Reading the interface of a minibinder for an HNH nuclease domain protein

Target, an HNH nuclease domain-containing protein from Alphaproteobacteria: MERTETHKITITLKFELLLCGNICCSICGQPILKKQKMSIDHYIPKMHGGTDFRDNLFPAHQICNSIKGELMPDEFNARKAEMFQHALDTWRLKKSEKEIVANALAHMNEK

Starting binder, 90 residues: SIRNFSDQELKDLLDYFAGLSKEELDKFLNLLKSNGDPKGARKFKKANKQLRKLRKQMIATGDDKAFVKKHAYELAKIISEMAEIIDNAM

The two are predicted to dock like this:
Amino acid sequence: MERTETHKITITLKFELLLCGNICCSICGQPILKKQKMSIDHYIPKMHGGTDFRDNLFPAHQICNSIKGELMPDEFNARKAEMFQHALDTWRLKKSEKEIVANALAHMNEK
Amino acid sequence: SIRNFSDQELKDLLDYFAGLSKEELDKFLNLLKSNGDPKGARKFKKANKQLRKLRKQMIATGDDKAFVKKHAYELAKIISEMAEIIDNAM
Repeated sequence: MERTETHKITITLKFELLLCGNICCSICGQPILKKQKMSIDHYIPKMHGGTDFRDNLFPAHQICNSIKGELMPDEFNARKAEMFQHALDTWRLKKSEKEIVANALAHMNEK
Repeated sequence: SIRNFSDQELKDLLDYFAGLSKEELDKFLNLLKSNGDPKGARKFKKANKQLRKLRKQMIATGDDKAFVKKHAYELAKIISEMAEIIDNAM
């Protein structure tokens, strides 16, 4: 596996996202609000060979990233609503996380 | 708590943070203060000043690669502190 510049890309991405202040979650599409936990999503998971280059790194709600887990994009997109509903029904979610997951599910049905 | 940076990462982060405009730096410092981390704001400002001084020295040597290798520990220490402040602001 080729060495990547993971620290530089992650640090500068986080700094830019903090300054931007108008960020949407790449997983659920909803805004990431100030009180909500943000994380960096690997579009292709590292377990499946995903890199730390900028073209594979996107902002996401921490809870949305957790629900996605290590799934490849095609499988995740096919199962997204199911996985979010499962998390809403069975996970011990904080109030803020429940709001994120419920809003995401509502938005998926809108399309 | 010193992160494991490659020499190329250190060079790029030195250029990135030492190259911030006053407007960008002040916006981040104000964000830290408004989020209840005025101590982090002071530390980030000091670290940024240290990086600007080091970048000036690096340019004066005319050999960025050798400079970064020679000062790798000091650069890593300063940048790790800035990264921690950024992470805490997330």

The site centers on a target helix that presents Ile11, Phe15, Leu18 and Leu19 alongside the more polar His7, Lys8, Thr12 and Lys14. Beside it lie the target's Thr4 and Glu5, and a loop from Lys34 to Lys37 leading into a strand at Met38. All structures here are models of the target–binder complex, and all binding outcomes are predicted from them, not measured.

Each variant is built on the running best, initially the starting binder, and compared with it. Residues belong to the binder unless marked as the target's.

Q: What happens with Asn4Ala, Asn35Tyr and Phe44Arg?

A: Predicted affinity is far lower, and no reliable binding pose emerges. Asn4 originally makes a backbone hydrogen bond to target His7, Asn35 grazes target Lys34, and Phe44, in helix 3, rests against target Phe15. Putting a charge beside that aromatic ring is a plausible cost, though the three changes cannot be separated.

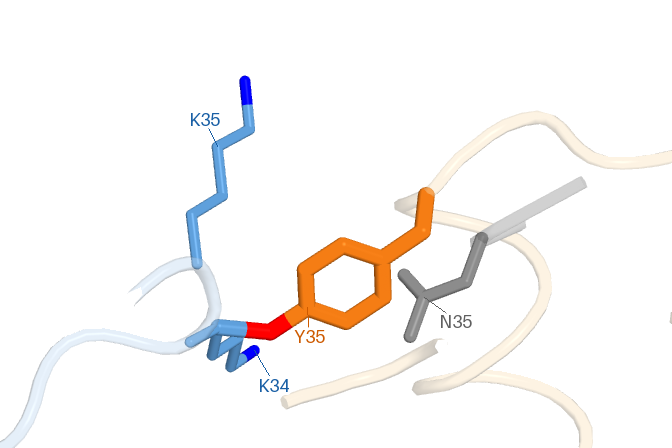
Asn35Tyr beside target Lys34 and Lys35, with the old side chain gray, the new one orange and target residues blue. Each close-up shows one of several predicted models, with close polar atoms joined by dashes; the discussion ignores those that don't recur across predictions.

Q: How do Tyr16Leu, Phe17Tyr and Ile86Leu fare?

A: The variant is far inferior by the score, with no dependable pose. All three original residues touch target Phe15. Tyr16, in helix 1, also meets target Thr12 and hydrogen bonds to target Glu16, while Phe17 reaches target Ile11 and Ile86 reaches target Lys14. Reshaping several walls of one pocket together may spoil its fit.

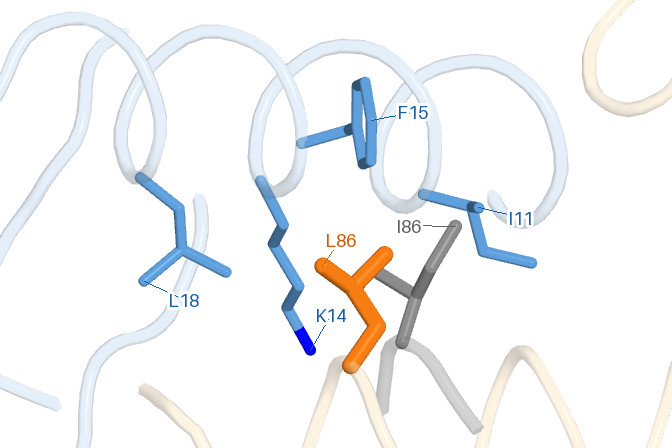
Ile86Leu near target Ile11, Lys14, Phe15 and Leu18.

Q: What about Glu9Leu, Leu20Tyr and Lys27Leu?

A: Predicted affinity falls steeply, and the binder's placement is uncertain. Glu9 normally hydrogen bonds to the target backbone at Thr6 and His7, and Lys27 to that of target Leu19. Leucine side chains can do neither. Loop residue Leu20 lies against target Phe15, where tyrosine might crowd the fit. Any of these could contribute.

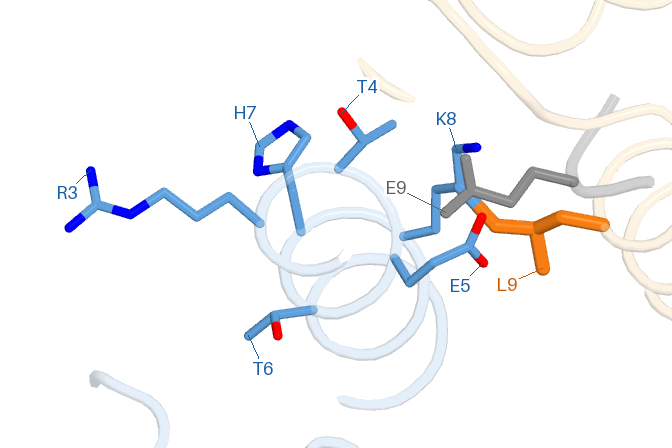
Glu9Leu beside the target stretch from Arg3 to Lys8.

Q: What follows from Phe5His, Phe17Gln and Leu31Lys?

A: By the score this is far inferior, and it has no convincing pose. In the running best, Phe5 covers target His7 and Ile11, Phe17 covers target Ile11 and Phe15, and Leu31 meets target Leu18. All three become more polar, which probably suits this oily face poorly.

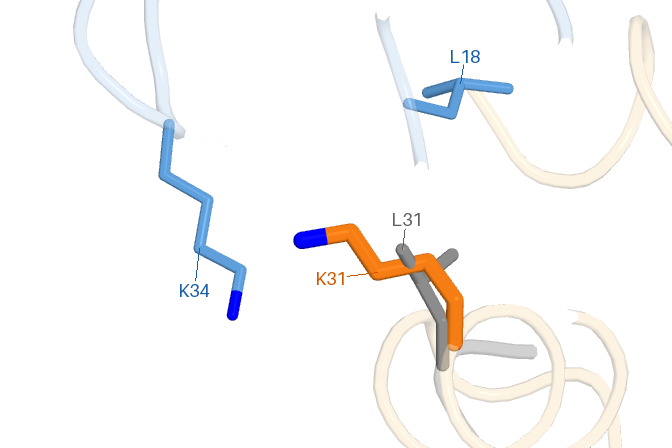
Leu31Lys, overlaid on the earlier pose, near target Leu18 and Lys34.

Q: What does Ile86Tyr do alone?

A: It gives much lower predicted affinity and no trustworthy pose. Ile86, in helix 4, fits against target Lys14 and Phe15. Here one mutation is responsible, and the likely reason is that a large ring with a polar tip does not fit a space suited to a compact aliphatic side chain.

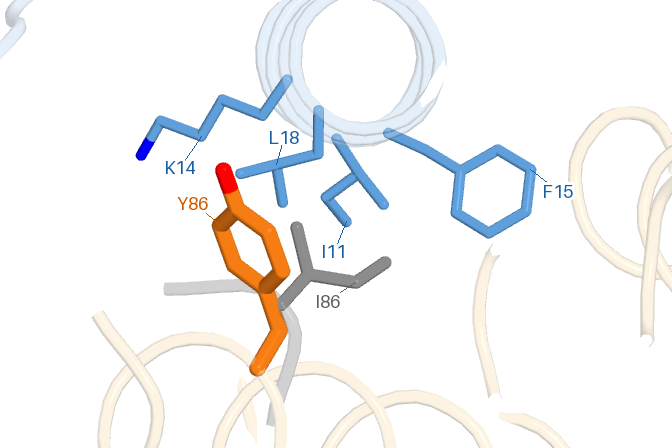
Ile86Tyr, overlaid on the earlier pose, near target Ile11, Lys14, Phe15 and Leu18.

Q: How does the binder respond to Glu9Ala, Glu24Tyr and Lys27Asn?

A: The score is about level, so the running best stays. Ala9 touches only target Lys8, giving up the glutamate's hydrogen bonds. Asn27 loses the bond to target Leu19 and only skims it, while Tyr24 makes fuller contact there than Glu24. Ser6 gains target Thr4, and Leu13 loses target Ile11. Gains may offset losses, but neither Glu9 nor Lys27 appears indispensable.

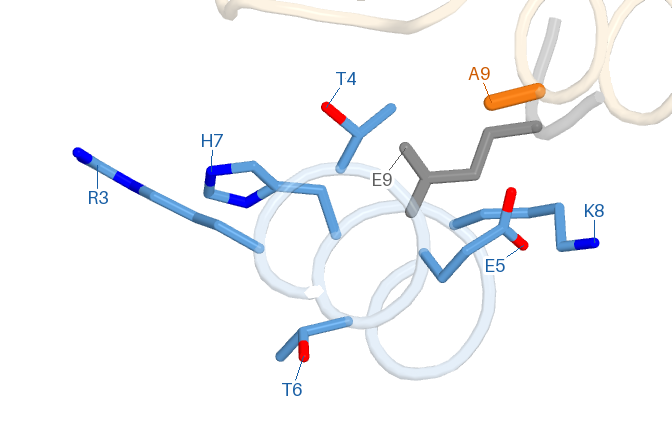
Glu9Ala beside target residues Arg3 through Lys8.

Q: What is the effect of Leu31Tyr?

A: Predicted affinity is essentially unchanged, and the mutation is not kept. Tyr31, in helix 2, retains the contact with target Leu18 and extends to target Lys34, while Met90 picks up target Leu17. There seems to be room for a ring here, but the added contacts bring no clear benefit.

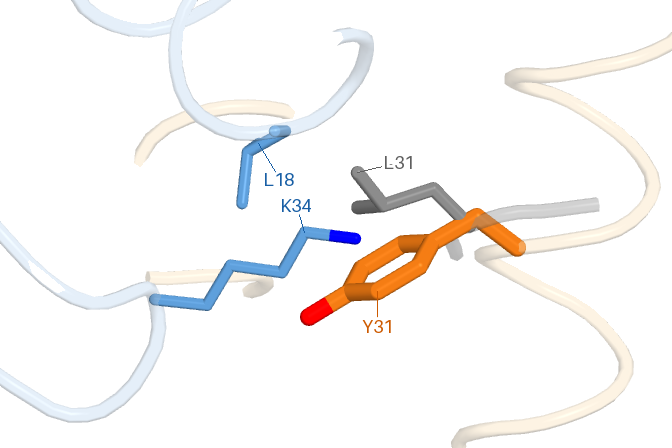
Leu31Tyr with target Leu18 and Lys34.

Q: And Lys49Arg?

A: This variant is superior by the score and becomes the running best. Position 49, in helix 3, has no persistent contact with the target as either lysine or arginine. The charge is the same, and the contacts do not explain the gain.

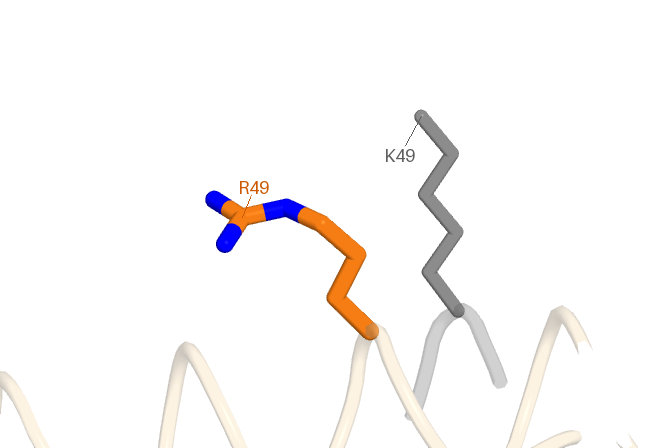
Lys49Arg, with no target residue close enough to be drawn.

Q: What comes of Phe5Leu, Ala89Leu and Met90Ile?

A: Predicted affinity is much lower. Leu5 gives up target His7 and Ile11 and only brushes target Lys8, while the backbone bonds from Asn4 to target His7 and from Ser6 to target Thr4 disappear. The other end changes less: Leu89 still meets target Leu18, and Ile90 keeps target Lys14, Leu18 and Met38, losing Ser39. The loosened N-terminal loop is the likelier cause, though it is not isolated.

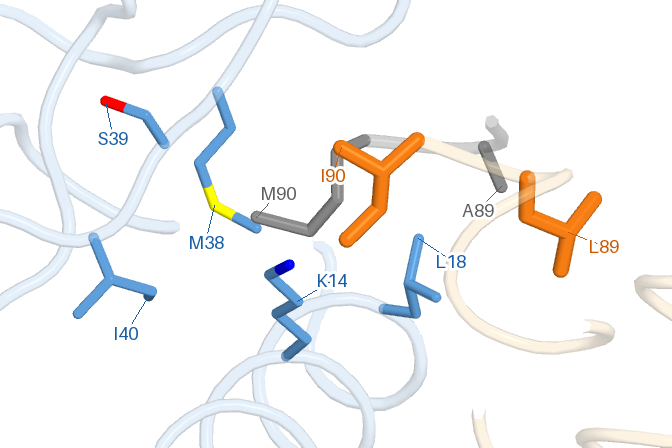
Met90Ile and Ala89Leu near target Lys14, Leu18, Met38, Ser39 and Ile40.

Q: How do Leu13Phe, Ala83Ser and Asp87Asn compare?

A: The result is inferior by the score. Phe13 keeps target Lys8 and Ile11 and adds target Thr12, but Phe5 loses target Ile11. Ser83 places a hydroxyl beside that same nonpolar residue, and Asn87 reduces a salt bridge with target Lys14 to a neutral hydrogen bond. Crowding, buried polarity and lost charge pairing are all possible costs.

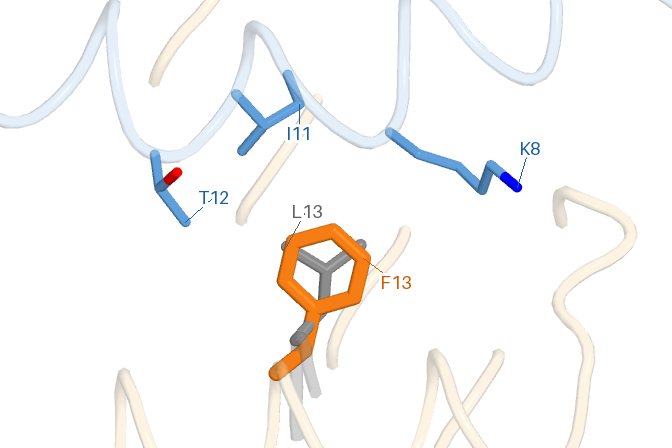
Leu13Phe with target Lys8, Ile11 and Thr12.

Q: What happens when Leu31Tyr, Ile86Leu and Met90Gln are combined?

A: Predicted affinity is higher, and all three join Lys49Arg in the running best. Tyr31 again spans target Leu18 and Lys34. Leu86 keeps target Phe15 but lets go of target Lys14. At the C-terminus, Gln90 trades methionine's contacts with target Leu18, Met38 and Ser39 for contact with target Lys37 and a hydrogen bond to the backbone of target Gln36.

An amide suits exposed loop backbone, and that may outweigh losses elsewhere, including Tyr16's bond to target Glu16. No single mutation can take the credit. Leucine is evidently tolerated at 86, which casts more suspicion on its earlier companions, Tyr16Leu and Phe17Tyr.

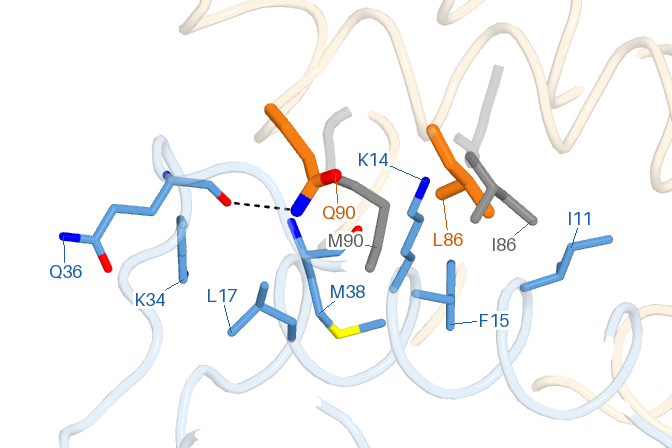
Met90Gln and Ile86Leu among target residues including Lys14, Phe15, Gln36 and Met38.

Q: What do Phe17Val, Ile79Val and Ala89Asn do?

A: The variant is far inferior by the score and finds no credible pose. Beforehand, Phe17 bridges target Ile11 and Phe15, Ile79 grazes target Ile11, and Ala89 makes a backbone hydrogen bond to target Lys35. Shrinking Phe17 could leave a hollow at the center of the interface, although the other changes may share the blame.

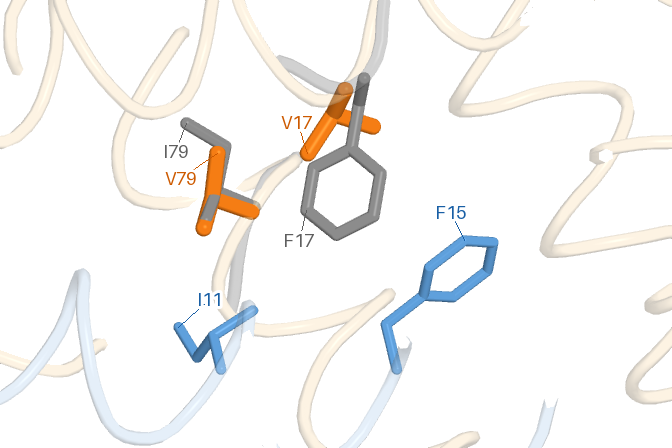
Phe17Val and Ile79Val, overlaid on the earlier pose, near target Ile11 and Phe15.

Q: How about Asn4Tyr, Phe5Arg and Phe44Met?

A: Predicted affinity drops sharply, with no settled pose. Asn4 makes only light contact with target His7 in the running best, but Phe5 covers target His7 and Ile11, and Phe44 meets target Phe15. Two rings leave the interface, and arginine brings positive charge near target Lys8. Both changes are plausibly costly.

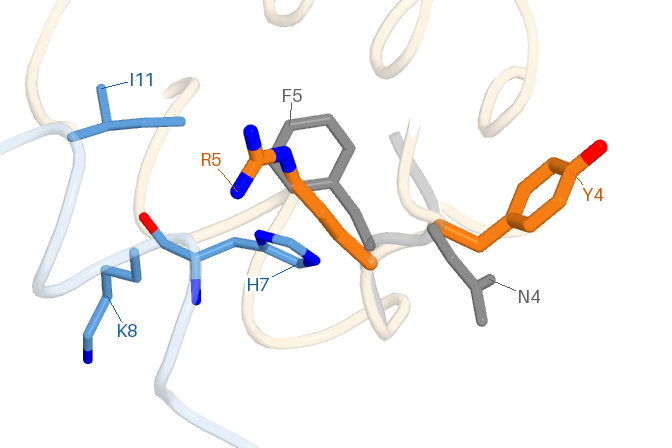
Phe5Arg and Asn4Tyr, overlaid on the earlier pose, near target His7, Lys8 and Ile11.

Q: What results from Asn4Thr, Leu13Ala and Leu86Trp?

A: This one is much inferior by the score, and its pose is unreliable. Besides altering Asn4 at the rim, it trims Leu13, which lies on target Lys8 and Ile11, and enlarges Leu86 against target Phe15. The earlier Ile86Tyr result suggests that tryptophan is also too bulky there.

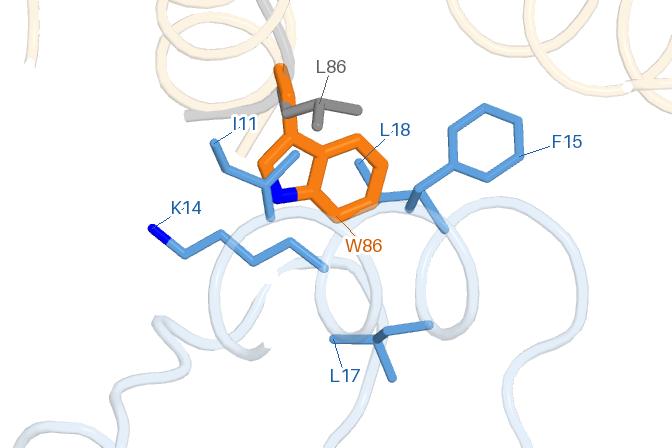
Leu86Trp, overlaid on the earlier pose, near target Ile11, Lys14, Phe15, Leu17 and Leu18.

Q: Where do Lys11Gln, Lys33Ile and Ile79Tyr lead?

A: To higher predicted affinity, and all three are carried into the running best. Binder positions 11 and 33 have no lasting target contact before or after, and Tyr79 skims target Ile11 just as isoleucine does. Elsewhere, Ser6 regains its bond to the backbone of target Thr4, and Leu86 reaches target Lys14. Removing two lysines might ease repulsion from a lysine-rich site, but the direct contacts offer no explanation.

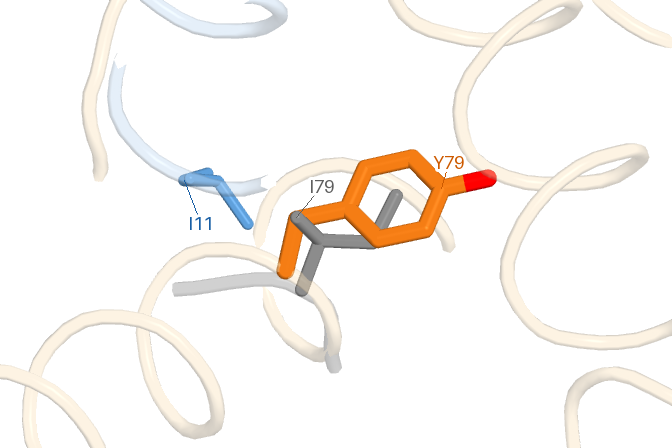
Ile79Tyr beside target Ile11.

Q: What changes with Glu9Arg, Tyr31Glu and Tyr79Phe?

A: Predicted affinity is far lower, and the binder sits in a different pose. Position 9 leaves the target's Thr4-to-Lys8 stretch and, as arginine, bonds to the backbone of target Leu19 and Gly21. Glu31 abandons target Leu18 and Lys34 for hydrogen bonds at target Ile11 and Thr12, and Phe79 moves to target Leu19. The new charges may disfavor the original arrangement, and the fresh bonds do not compensate.

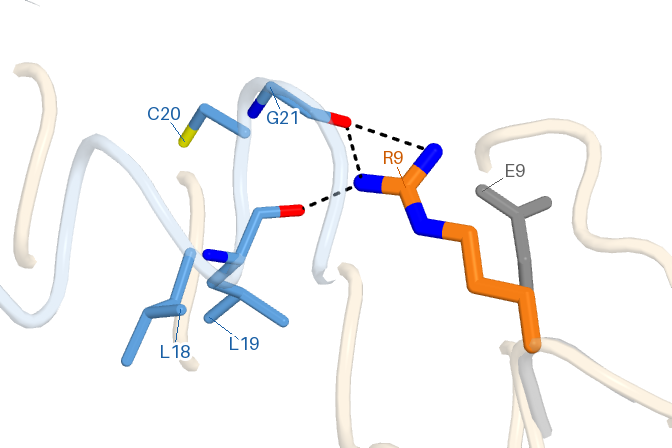
Glu9Arg, with the old binder overlaid on the new pose, near target Leu18, Leu19, Cys20 and Gly21.

Q: How do Asp12Ala, Glu24His and Gln90Leu turn out?

A: They leave the binder far inferior by the score, without a well-defined pose. Asp12 had a salt bridge to target Lys8, Glu24 leaned on target Leu19, and Gln90 bonded to the target backbone at Gln36 and Met38. Alanine and leucine cannot supply those polar links, and two negative charges are lost, which may matter beside so many target lysines.

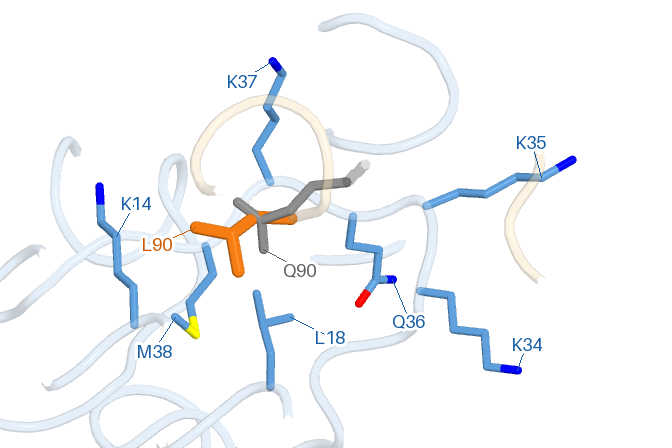
Gln90Leu near target Lys14, Leu18 and the stretch from Lys34 to Met38.

Q: What is the outcome of Asp12Lys, Leu13Gln and Tyr31Glu?

A: Predicted affinity is much lower, and no pose can be trusted. Lysine replaces the salt-bridge partner of target Lys8 with a like charge. Leu13, against target Ile11, and Tyr31, against target Leu18, give way to more polar side chains. Repulsion and poorer nonpolar cover could both be at work.

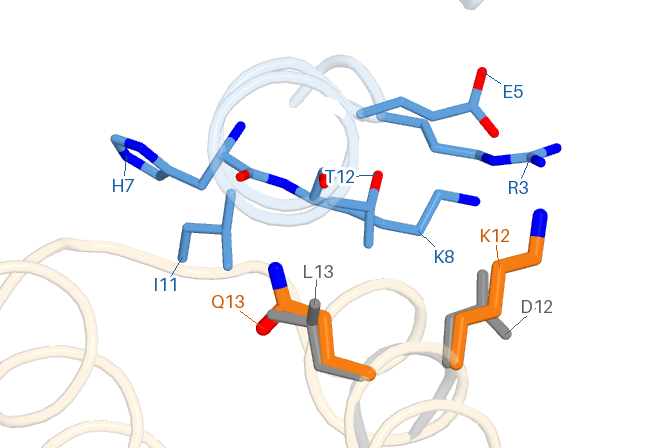
Leu13Gln and Asp12Lys, overlaid on the earlier pose, near target residues including His7, Lys8, Ile11 and Thr12.

The overall best design carries Lys11Gln, Leu31Tyr, Lys33Ile, Lys49Arg, Ile79Tyr, Ile86Leu and Met90Gln. Its predicted affinity is far higher than the starting binder's, and its interface is modeled with confidence.

Final sequence: SIRNFSDQELQDLLDYFAGLSKEELDKFLNYLISNGDPKGARKFKKANRQLRKLRKQMIATGDDKAFVKKHAYELAKIYSEMAEILDNAQ

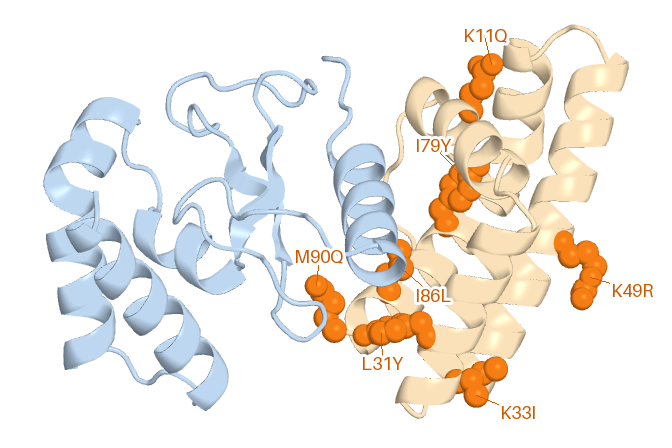
The whole final complex, with the target pale blue, the binder pale orange and side chains that differ from the start as orange spheres.

Against this target, the predictions favor a close-fitting nonpolar cover for its Ile11, Phe15 and Leu18. The binder supplies it through rings at Phe5, Tyr16, Phe17, Phe28 and Phe44, with Leu13, Leu20 and the small Ala83 filling in. Position 86 favors leucine or isoleucine, while position 31 accepts leucine or tyrosine.

Around that core, they favor acids facing the target's lysines, Asp12 for Lys8 and Asp87 for Lys14. The best design also bonds to exposed target backbone through Ser6, Glu9, Lys27 and Gln90, though Glu9 and Lys27 can be replaced without a net predicted loss in one combination.

The predictions disfavor a bulky ring at 86, the clearest warning because tyrosine is tested there alone. Evidence from combined mutations also argues against replacing Phe5, Phe17 or Phe44, putting charge or polarity into the nonpolar core, and removing the salt bridges. Some predicted gains come from positions with little or no target contact, so those deserve exploring too.